Client: The target is dynein light chain roadblock-type 2 from Lepeophtheirus salmonis: MLVEEMEEKFKRIVSHTRNEDVLGGLIIDEEGSVIKSTLDNKLTETYADFIAELVSNARKLFRNLDDDVTFFRYTTKKFNVMIALDKSFLFVVLTSSYLASNVN

The starting nanobody, numbered sequentially, is: QVQLVESGGGLVQPGGSLRLSCAASGFTIGDAPTNWYRQVPGQGLEWVTSILIDGSTYYADSVKGRFTVSRDNPKSTVSLQMNSLKPEDTGVYYCMAVLGVASLDKHWGQGTQVTVSS

Folding the sequences together gives this model.
Amino acid sequence: MLVEEMEEKFKRIVSHTRNEDVLGGLIIDEEGSVIKSTLDNKLTETYADFIAELVSNARKLFRNLDDDVTFFRYTTKKFNVMIALDKSFLFVVLTSSYLASNVN
Amino acid sequence: QVQLVESGGGLVQPGGSLRLSCAASGFTIGDAPTNWYRQVPGQGLEWVTSILIDGSTYYADSVKGRFTVSRDNPKSTVSLQMNSLKPEDTGVYYCMAVLGVASLDKHWGQGTQVTVSS
Repeated sequence: MLVEEMEEKFKRIVSHTRNEDVLGGLIIDEEGSVIKSTLDNKLTETYADFIAELVSNARKLFRNLDDDVTFFRYTTKKFNVMIALDKSFLFVVLTSSYLASNVN
Repeated sequence: QVQLVESGGGLVQPGGSLRLSCAASGFTIGDAPTNWYRQVPGQGLEWVTSILIDGSTYYADSVKGRFTVSRDNPKSTVSLQMNSLKPEDTGVYYCMAVLGVASLDKHWGQGTQVTVSS
């Protein structure tokens, strides 16, 4: 749980974005406890709960097959969500898929 | 009334530097992720850099090491220091703030022209 290690992991995830708006990220443990977040509190709580549950379910399947999950990428209408799994931590980066909007 | 106004663009020789500013009004700049984009001739809109609510910064590979984004919350500004400029950096530079990240309420400035030419 070194701050330097956490920041470097975030930077590595961001370097693999697809030229998308970087909105923020968070680091959580496998139980959904928030270690660090750059998001507002409400969004942090929502994503922490959902992601911890999602990862737990995905890992359950693959660990029964003597395998494990290392990375997720989800795309929704509004967000791209990247989750890197490293040791007992989940590193989450959010980006926006709405890069070129006409805003007056 | 939310408003963003870019300034600091101009003509500069390759290898030169420019400092762009994005002045925000109608909201607290520190409460919104702020992004810089550029419209490069013959290409679409390209993400350049972001500064997040906690002050963390991220850069496109094409500008990493040459550009630095920063924020001055008391002055309600975000700045982009551009060093070692190349002709391919030519374009119209826009700042964009995201209010309500969950709603993706994007507010854009009008842009400032940067021209890198010998």

Consultant: Every structure and outcome here is a computed prediction, with no binding measurements behind it.

Client: What does p.Leu52Tyr + p.Val101Phe do to the binder?

Consultant: The calculation disfavors it. These substitutions put aromatic rings into CDR2 and CDR3, but neither this variant nor the starting design settles into a reliable pose, so contacts cannot explain the difference.

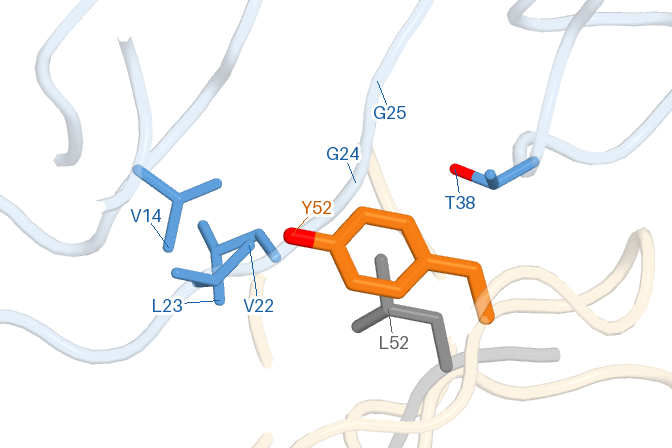
p.Leu52Tyr near target Val22, Leu23 and Thr38, with the old side chain gray, the new one orange and target residues blue. Only one of the repeated predictions is pictured each time, with dashes for its possible hydrogen bonds; a bond that most other predictions lack is treated as absent in the text.

Client: What about p.Gly100Arg in CDR3?

Consultant: It is predicted to bind more tightly and becomes the best design so far. Arg100 makes no lasting contact with the target, so the benefit may be indirect: replacing flexible glycine could restrict the loop's shape.

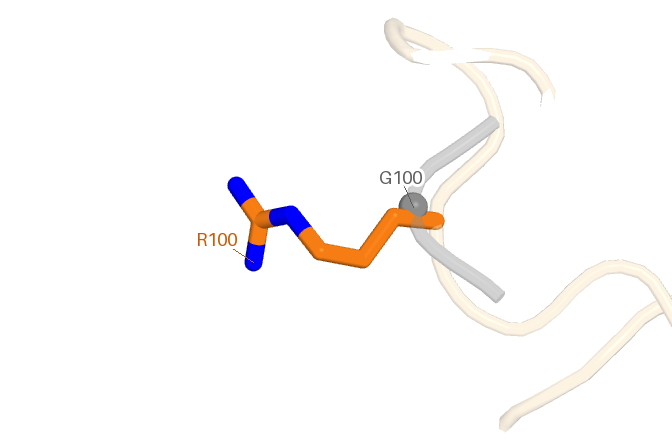
p.Gly100Arg, with no target residue close enough to draw.

Client: Keeping Arg100, how does p.Ala102Glu + p.Ser103Thr fare?

Consultant: Predicted binding is weaker, and the pose becomes uncertain. In CDR3, Ala102 rests against target Leu43, while Ser103 only grazes target Lys78. A carboxylate may be unwelcome beside leucine, though the two substitutions cannot be judged separately.

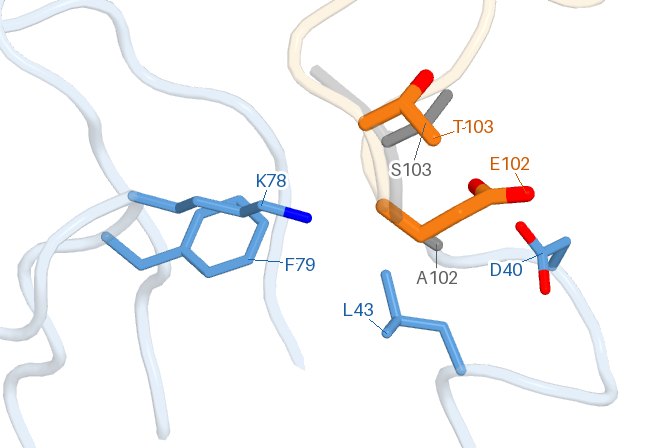
p.Ala102Glu + p.Ser103Thr, with target Asp40, Leu43, Lys78 and Phe79.

Client: And p.Leu104Asn, further along that loop?

Consultant: It is strongly disfavored by the calculation. Leu104 lies against target Lys78, Phe79 and Ser96, and with asparagine no dependable pose emerges. In this background, the polar amide apparently fails to make up for leucine's nonpolar packing.

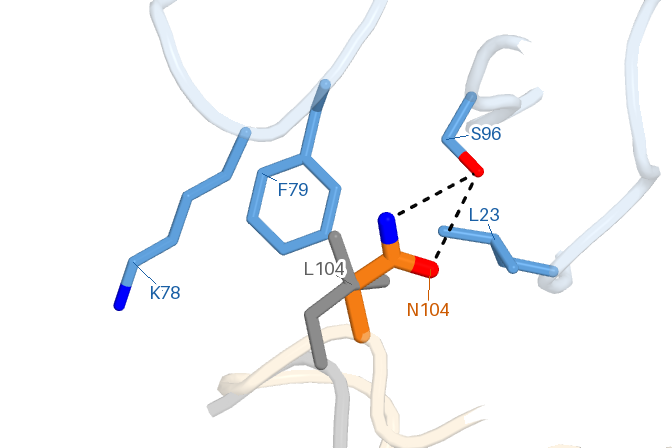
p.Leu104Asn, with target Leu23, Lys78, Phe79 and Ser96.

Client: What happens with p.Pro33Phe + p.Asn35Tyr in CDR1?

Consultant: This variant is predicted to bind much more weakly and has no clear placement. Pro33 sits on target Leu23, and Asn35 brushes target Asp21 and Val22. Two large rings may be too much so close to that strand.

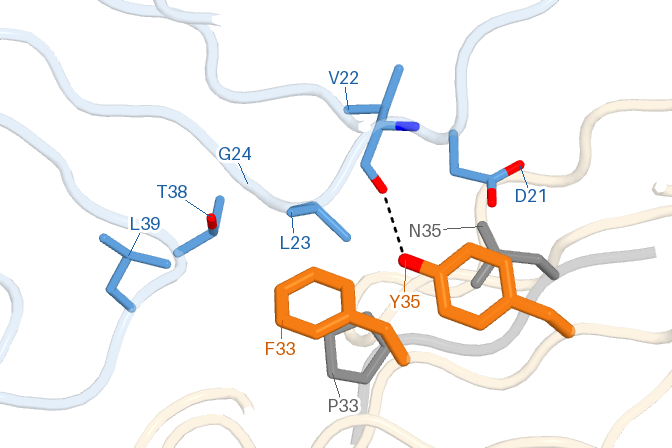
p.Pro33Phe + p.Asn35Tyr, with target Asp21, Val22, Leu23 and Thr38.

Client: How about p.Leu52Ile + p.Leu104Asn?

Consultant: The calculation favors the pair, and both join Arg100 in the best design so far. Leu52 contacts target Val22, Leu23 and Gly24, whereas Ile52 contacts Val22 and Thr38. Asn104 keeps the packing on target Phe79, adds Tyr98, and hydrogen-bonds to Ser96 and the Lys78 backbone. Meanwhile, binder Val101 loses target Phe79, and binder Ala102 loses target Leu43.

Since Asn104 fares badly without Ile52, its effect depends on context. Perhaps isoleucine reseats the binder so that the amide finds partners.

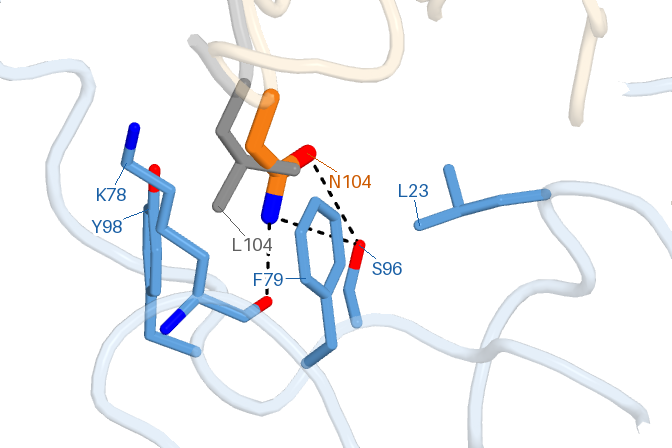
p.Leu104Asn, with target Lys78, Phe79, Ser96 and Tyr98.

Client: From there, what does p.Asn35Gln + p.Asp54Gly give?

Consultant: Weaker predicted binding. Gln35 still only skims target Asp21 and Val22, now with Leu23 too. Gly54 gives up the salt bridge to target Lys36 and the packing on Thr38 that Asp54 provides in CDR2.

Elsewhere, binder Ile52 gains target Leu23 and Gly24, and binder Ser56 hydrogen-bonds to target Glu7. However, binder Val98 leaves target Leu23, and binder Asn104 loses its bond to the target's Lys78 backbone. The missing salt bridge is a plausible cause, but it is not isolated.

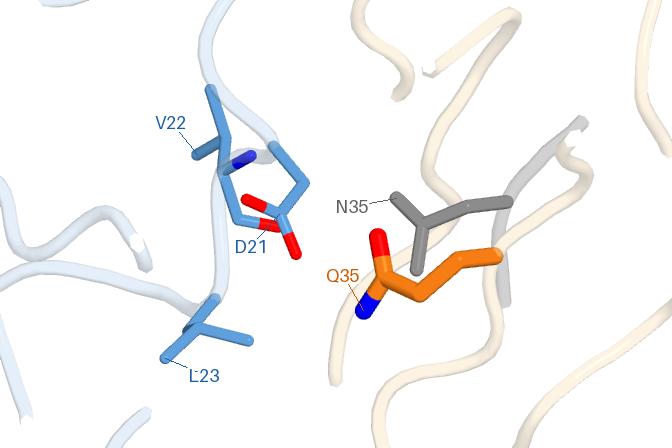
p.Asn35Gln, with target Asp21, Val22 and Leu23.

Client: And p.Val98Phe + p.Asn104Trp, both in CDR3?

Consultant: The calculation disfavors them heavily and finds no trustworthy pose. Binder Val98 packs against target Leu23, and binder Asn104 hydrogen-bonds to target Lys78 and Ser96. Either ring could crowd its site, and tryptophan cannot reproduce the amide's bonding.

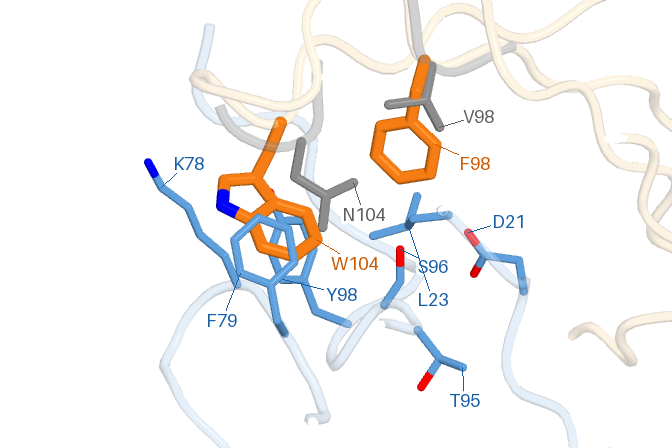
p.Val98Phe + p.Asn104Trp laid onto the earlier design's pose, with target Leu23, Lys78, Phe79 and Ser96.

Client: What about p.Val98Ala alone?

Consultant: It is predicted to bind far more weakly, with no settled pose. Alanine lacks the two methyl groups with which valine reaches target Leu23, suggesting that this small hydrophobic contact matters.

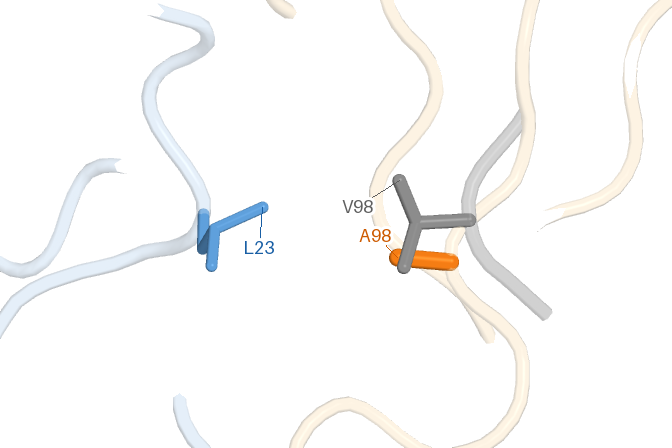
p.Val98Ala, with target Leu23.

Client: How does p.Pro33Tyr do?

Consultant: It is sharply disfavored, and the model cannot place it reliably. Proline offers target Leu23 a compact nonpolar ring while constraining CDR1. Tyrosine is bulkier and frees the backbone, and either difference could hurt.

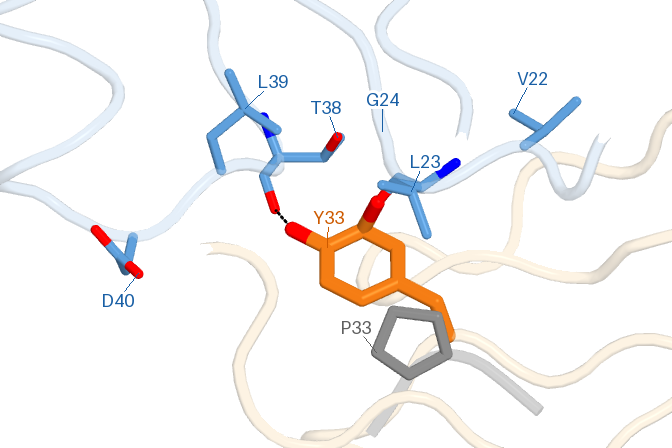
p.Pro33Tyr, with target Val22, Leu23 and Thr38.

Client: And p.Asn104Phe?

Consultant: Predicted binding is much weaker, without a convincing pose. Phenylalanine might seem suited to target Phe79 and Tyr98, but its ring cannot make asparagine's hydrogen bonds to target Ser96 and the Lys78 backbone. As with tryptophan, size may also be a problem.

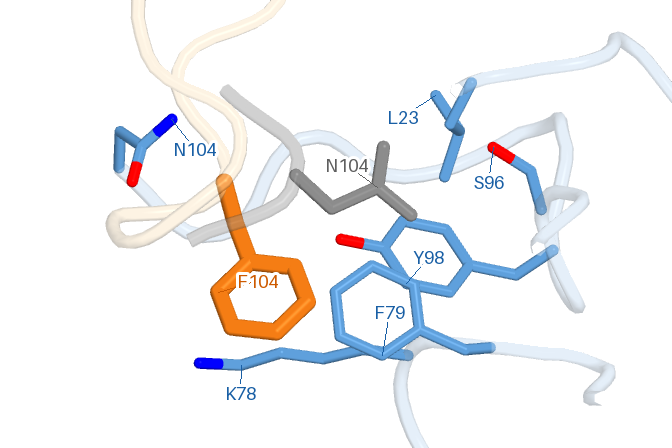
p.Asn104Phe laid onto the earlier design's pose, with target Lys78, Phe79, Ser96 and Tyr98.

Client: What does p.Arg100Asn do?

Consultant: It is predicted to bind much more tightly, so Asn100 is carried forward in the best design so far. Neither side chain has a steady target partner. The new contacts are in the binder's framework: Tyr37 and Leu45 pack against target Tyr98, and the Leu45 backbone hydrogen-bonds to target Asn19. Asparagine may favor a CDR3 shape that lets the framework approach, although the contacts do not show how.

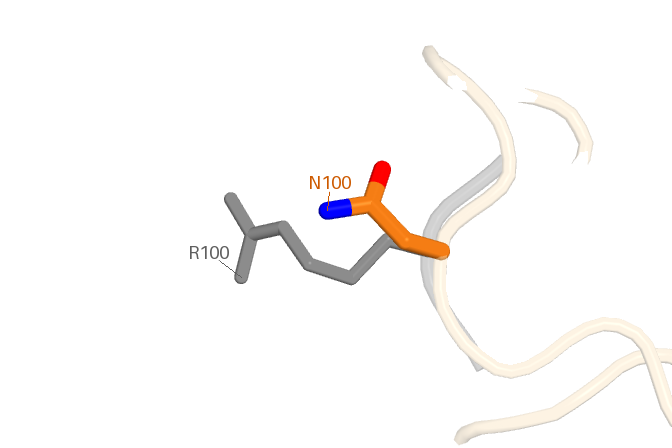
p.Arg100Asn, with no target residue near enough to show.

Client: With that in place, how does p.Val101Tyr + p.Lys106Leu compare?

Consultant: The calculation strongly disfavors it, leaving the pose unresolved. In CDR3, Val101 nestles against target Leu23 and Leu43. Lys106 forms a salt bridge with target Asp21, hydrogen-bonds to Ser96 and packs on Ser101. Tyrosine may overfill the first site, and leucine cannot supply the second's polar interactions; either could be responsible.

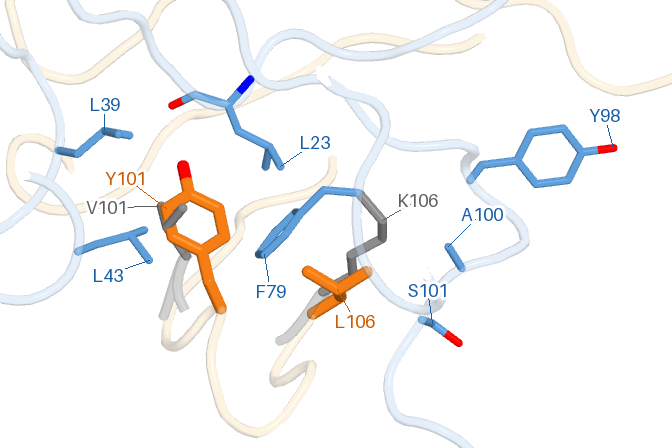
p.Val101Tyr + p.Lys106Leu laid onto the earlier design's pose, with target Leu23, Leu43, Phe79 and Ser101.

Client: And p.Lys106Asn by itself?

Consultant: It is predicted to bind far more weakly, with no reliable placement. Asparagine can hydrogen-bond, but it is short and neutral. The site around target Asp21 and Ser96 probably needs lysine's reach, its charge, or both.

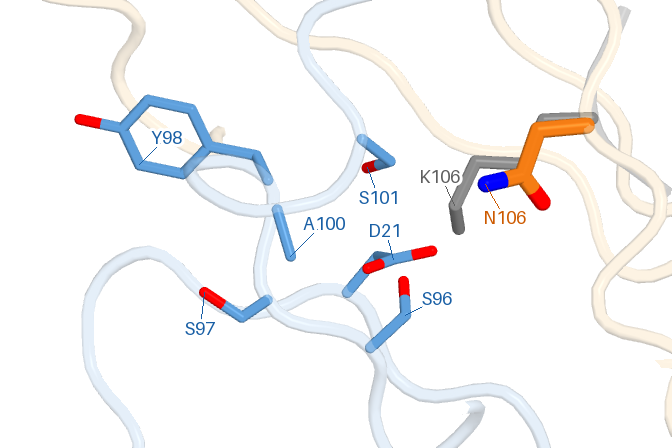
p.Lys106Asn, with target Asp21, Ser96 and Ser101.

Client: What about p.Ile53Asn in CDR2?

Consultant: Predicted binding is essentially unchanged, so Ile53 stays. Isoleucine packs against target Thr38, while asparagine hydrogen-bonds to that residue's backbone. One interaction appears to compensate for the other.

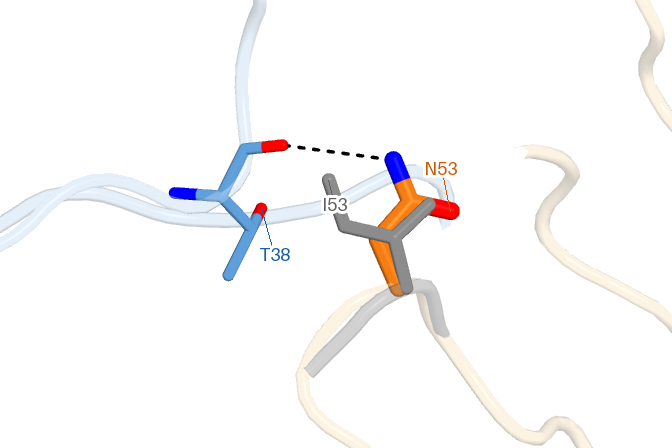
p.Ile53Asn, with target Thr38.

Client: And p.Ser103Arg?

Consultant: The calculation rates it about the same, and Ser103 is kept. Both side chains make only glancing contact with target Lys78, which may be why the added length and charge matter so little.

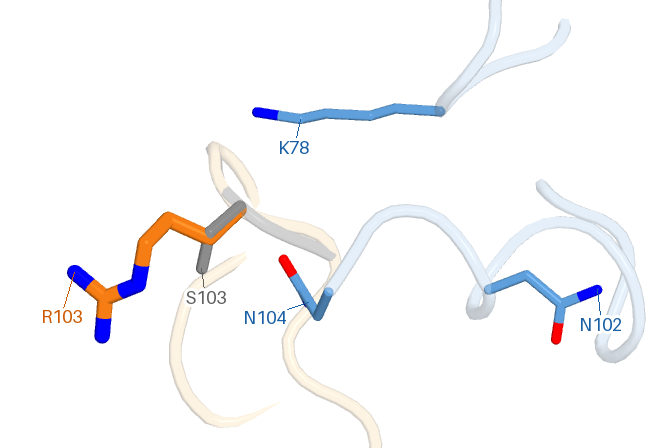
p.Ser103Arg, with target Lys78, Asn102 and Asn104.

Client: How does p.Ile52Lys fare?

Consultant: It is heavily disfavored, and no firm pose remains. Ile52 packs against target Val22 and Thr38. Lysine probably brings a charge into a contact better suited to a branched hydrocarbon.

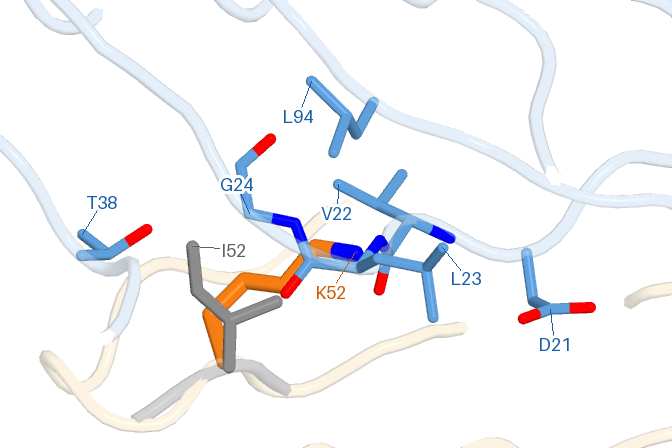
p.Ile52Lys laid onto the earlier design's pose, with target Val22, Leu23 and Thr38.

Client: Which design is best overall?

Consultant: The one carrying p.Leu52Ile + p.Gly100Asn + p.Leu104Asn. It is predicted to bind far more tightly than the start, with a confidently modelled interface.

Its sequence is: QVQLVESGGGLVQPGGSLRLSCAASGFTIGDAPTNWYRQVPGQGLEWVTSIIIDGSTYYADSVKGRFTVSRDNPKSTVSLQMNSLKPEDTGVYYCMAVLNVASNDKHWGQGTQVTVSS

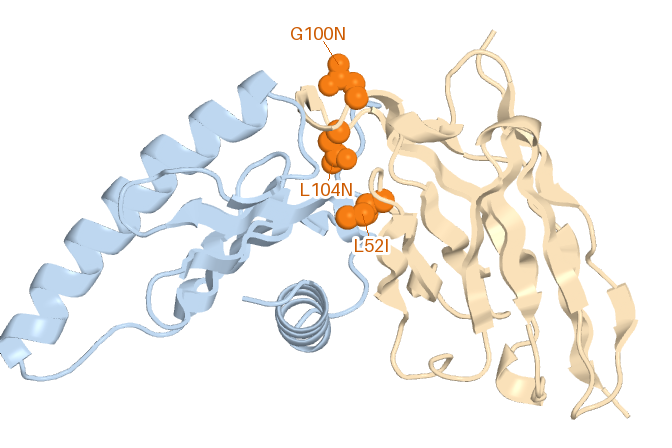
The final complex, with the target pale blue, the binder pale orange and side chains that differ from the start as orange spheres.

Client: So what does this target want from a binder?

Consultant: The predictions favor compact nonpolar side chains along the target's Val22 and Leu23: binder Pro33, Val98 and Val101 on Leu23, and Ile52 on Val22. Around these, they favor matched polar partners. Binder Lys106 pairs with target Asp21, and Asp54 with target Lys36, though Asp54 is never varied alone. Binder Asn104, favored in the company of Ile52, bonds to the target's Lys78 backbone and packs on Phe79.

The interface extends through binder Tyr37, Leu45 and Trp108 on target Tyr98, Trp47 on target Asn19 to Asp21, and Tyr58 on the target helix bearing Phe10 and Val14. None of these is varied. Binder position 100 does best with asparagine despite lacking steady contact, while 53 and 103 tolerate the alternatives tried.

The predictions argue against aromatic rings at binder positions 33 and 104, shrinking Val98, putting lysine at 52, and giving up Lys106.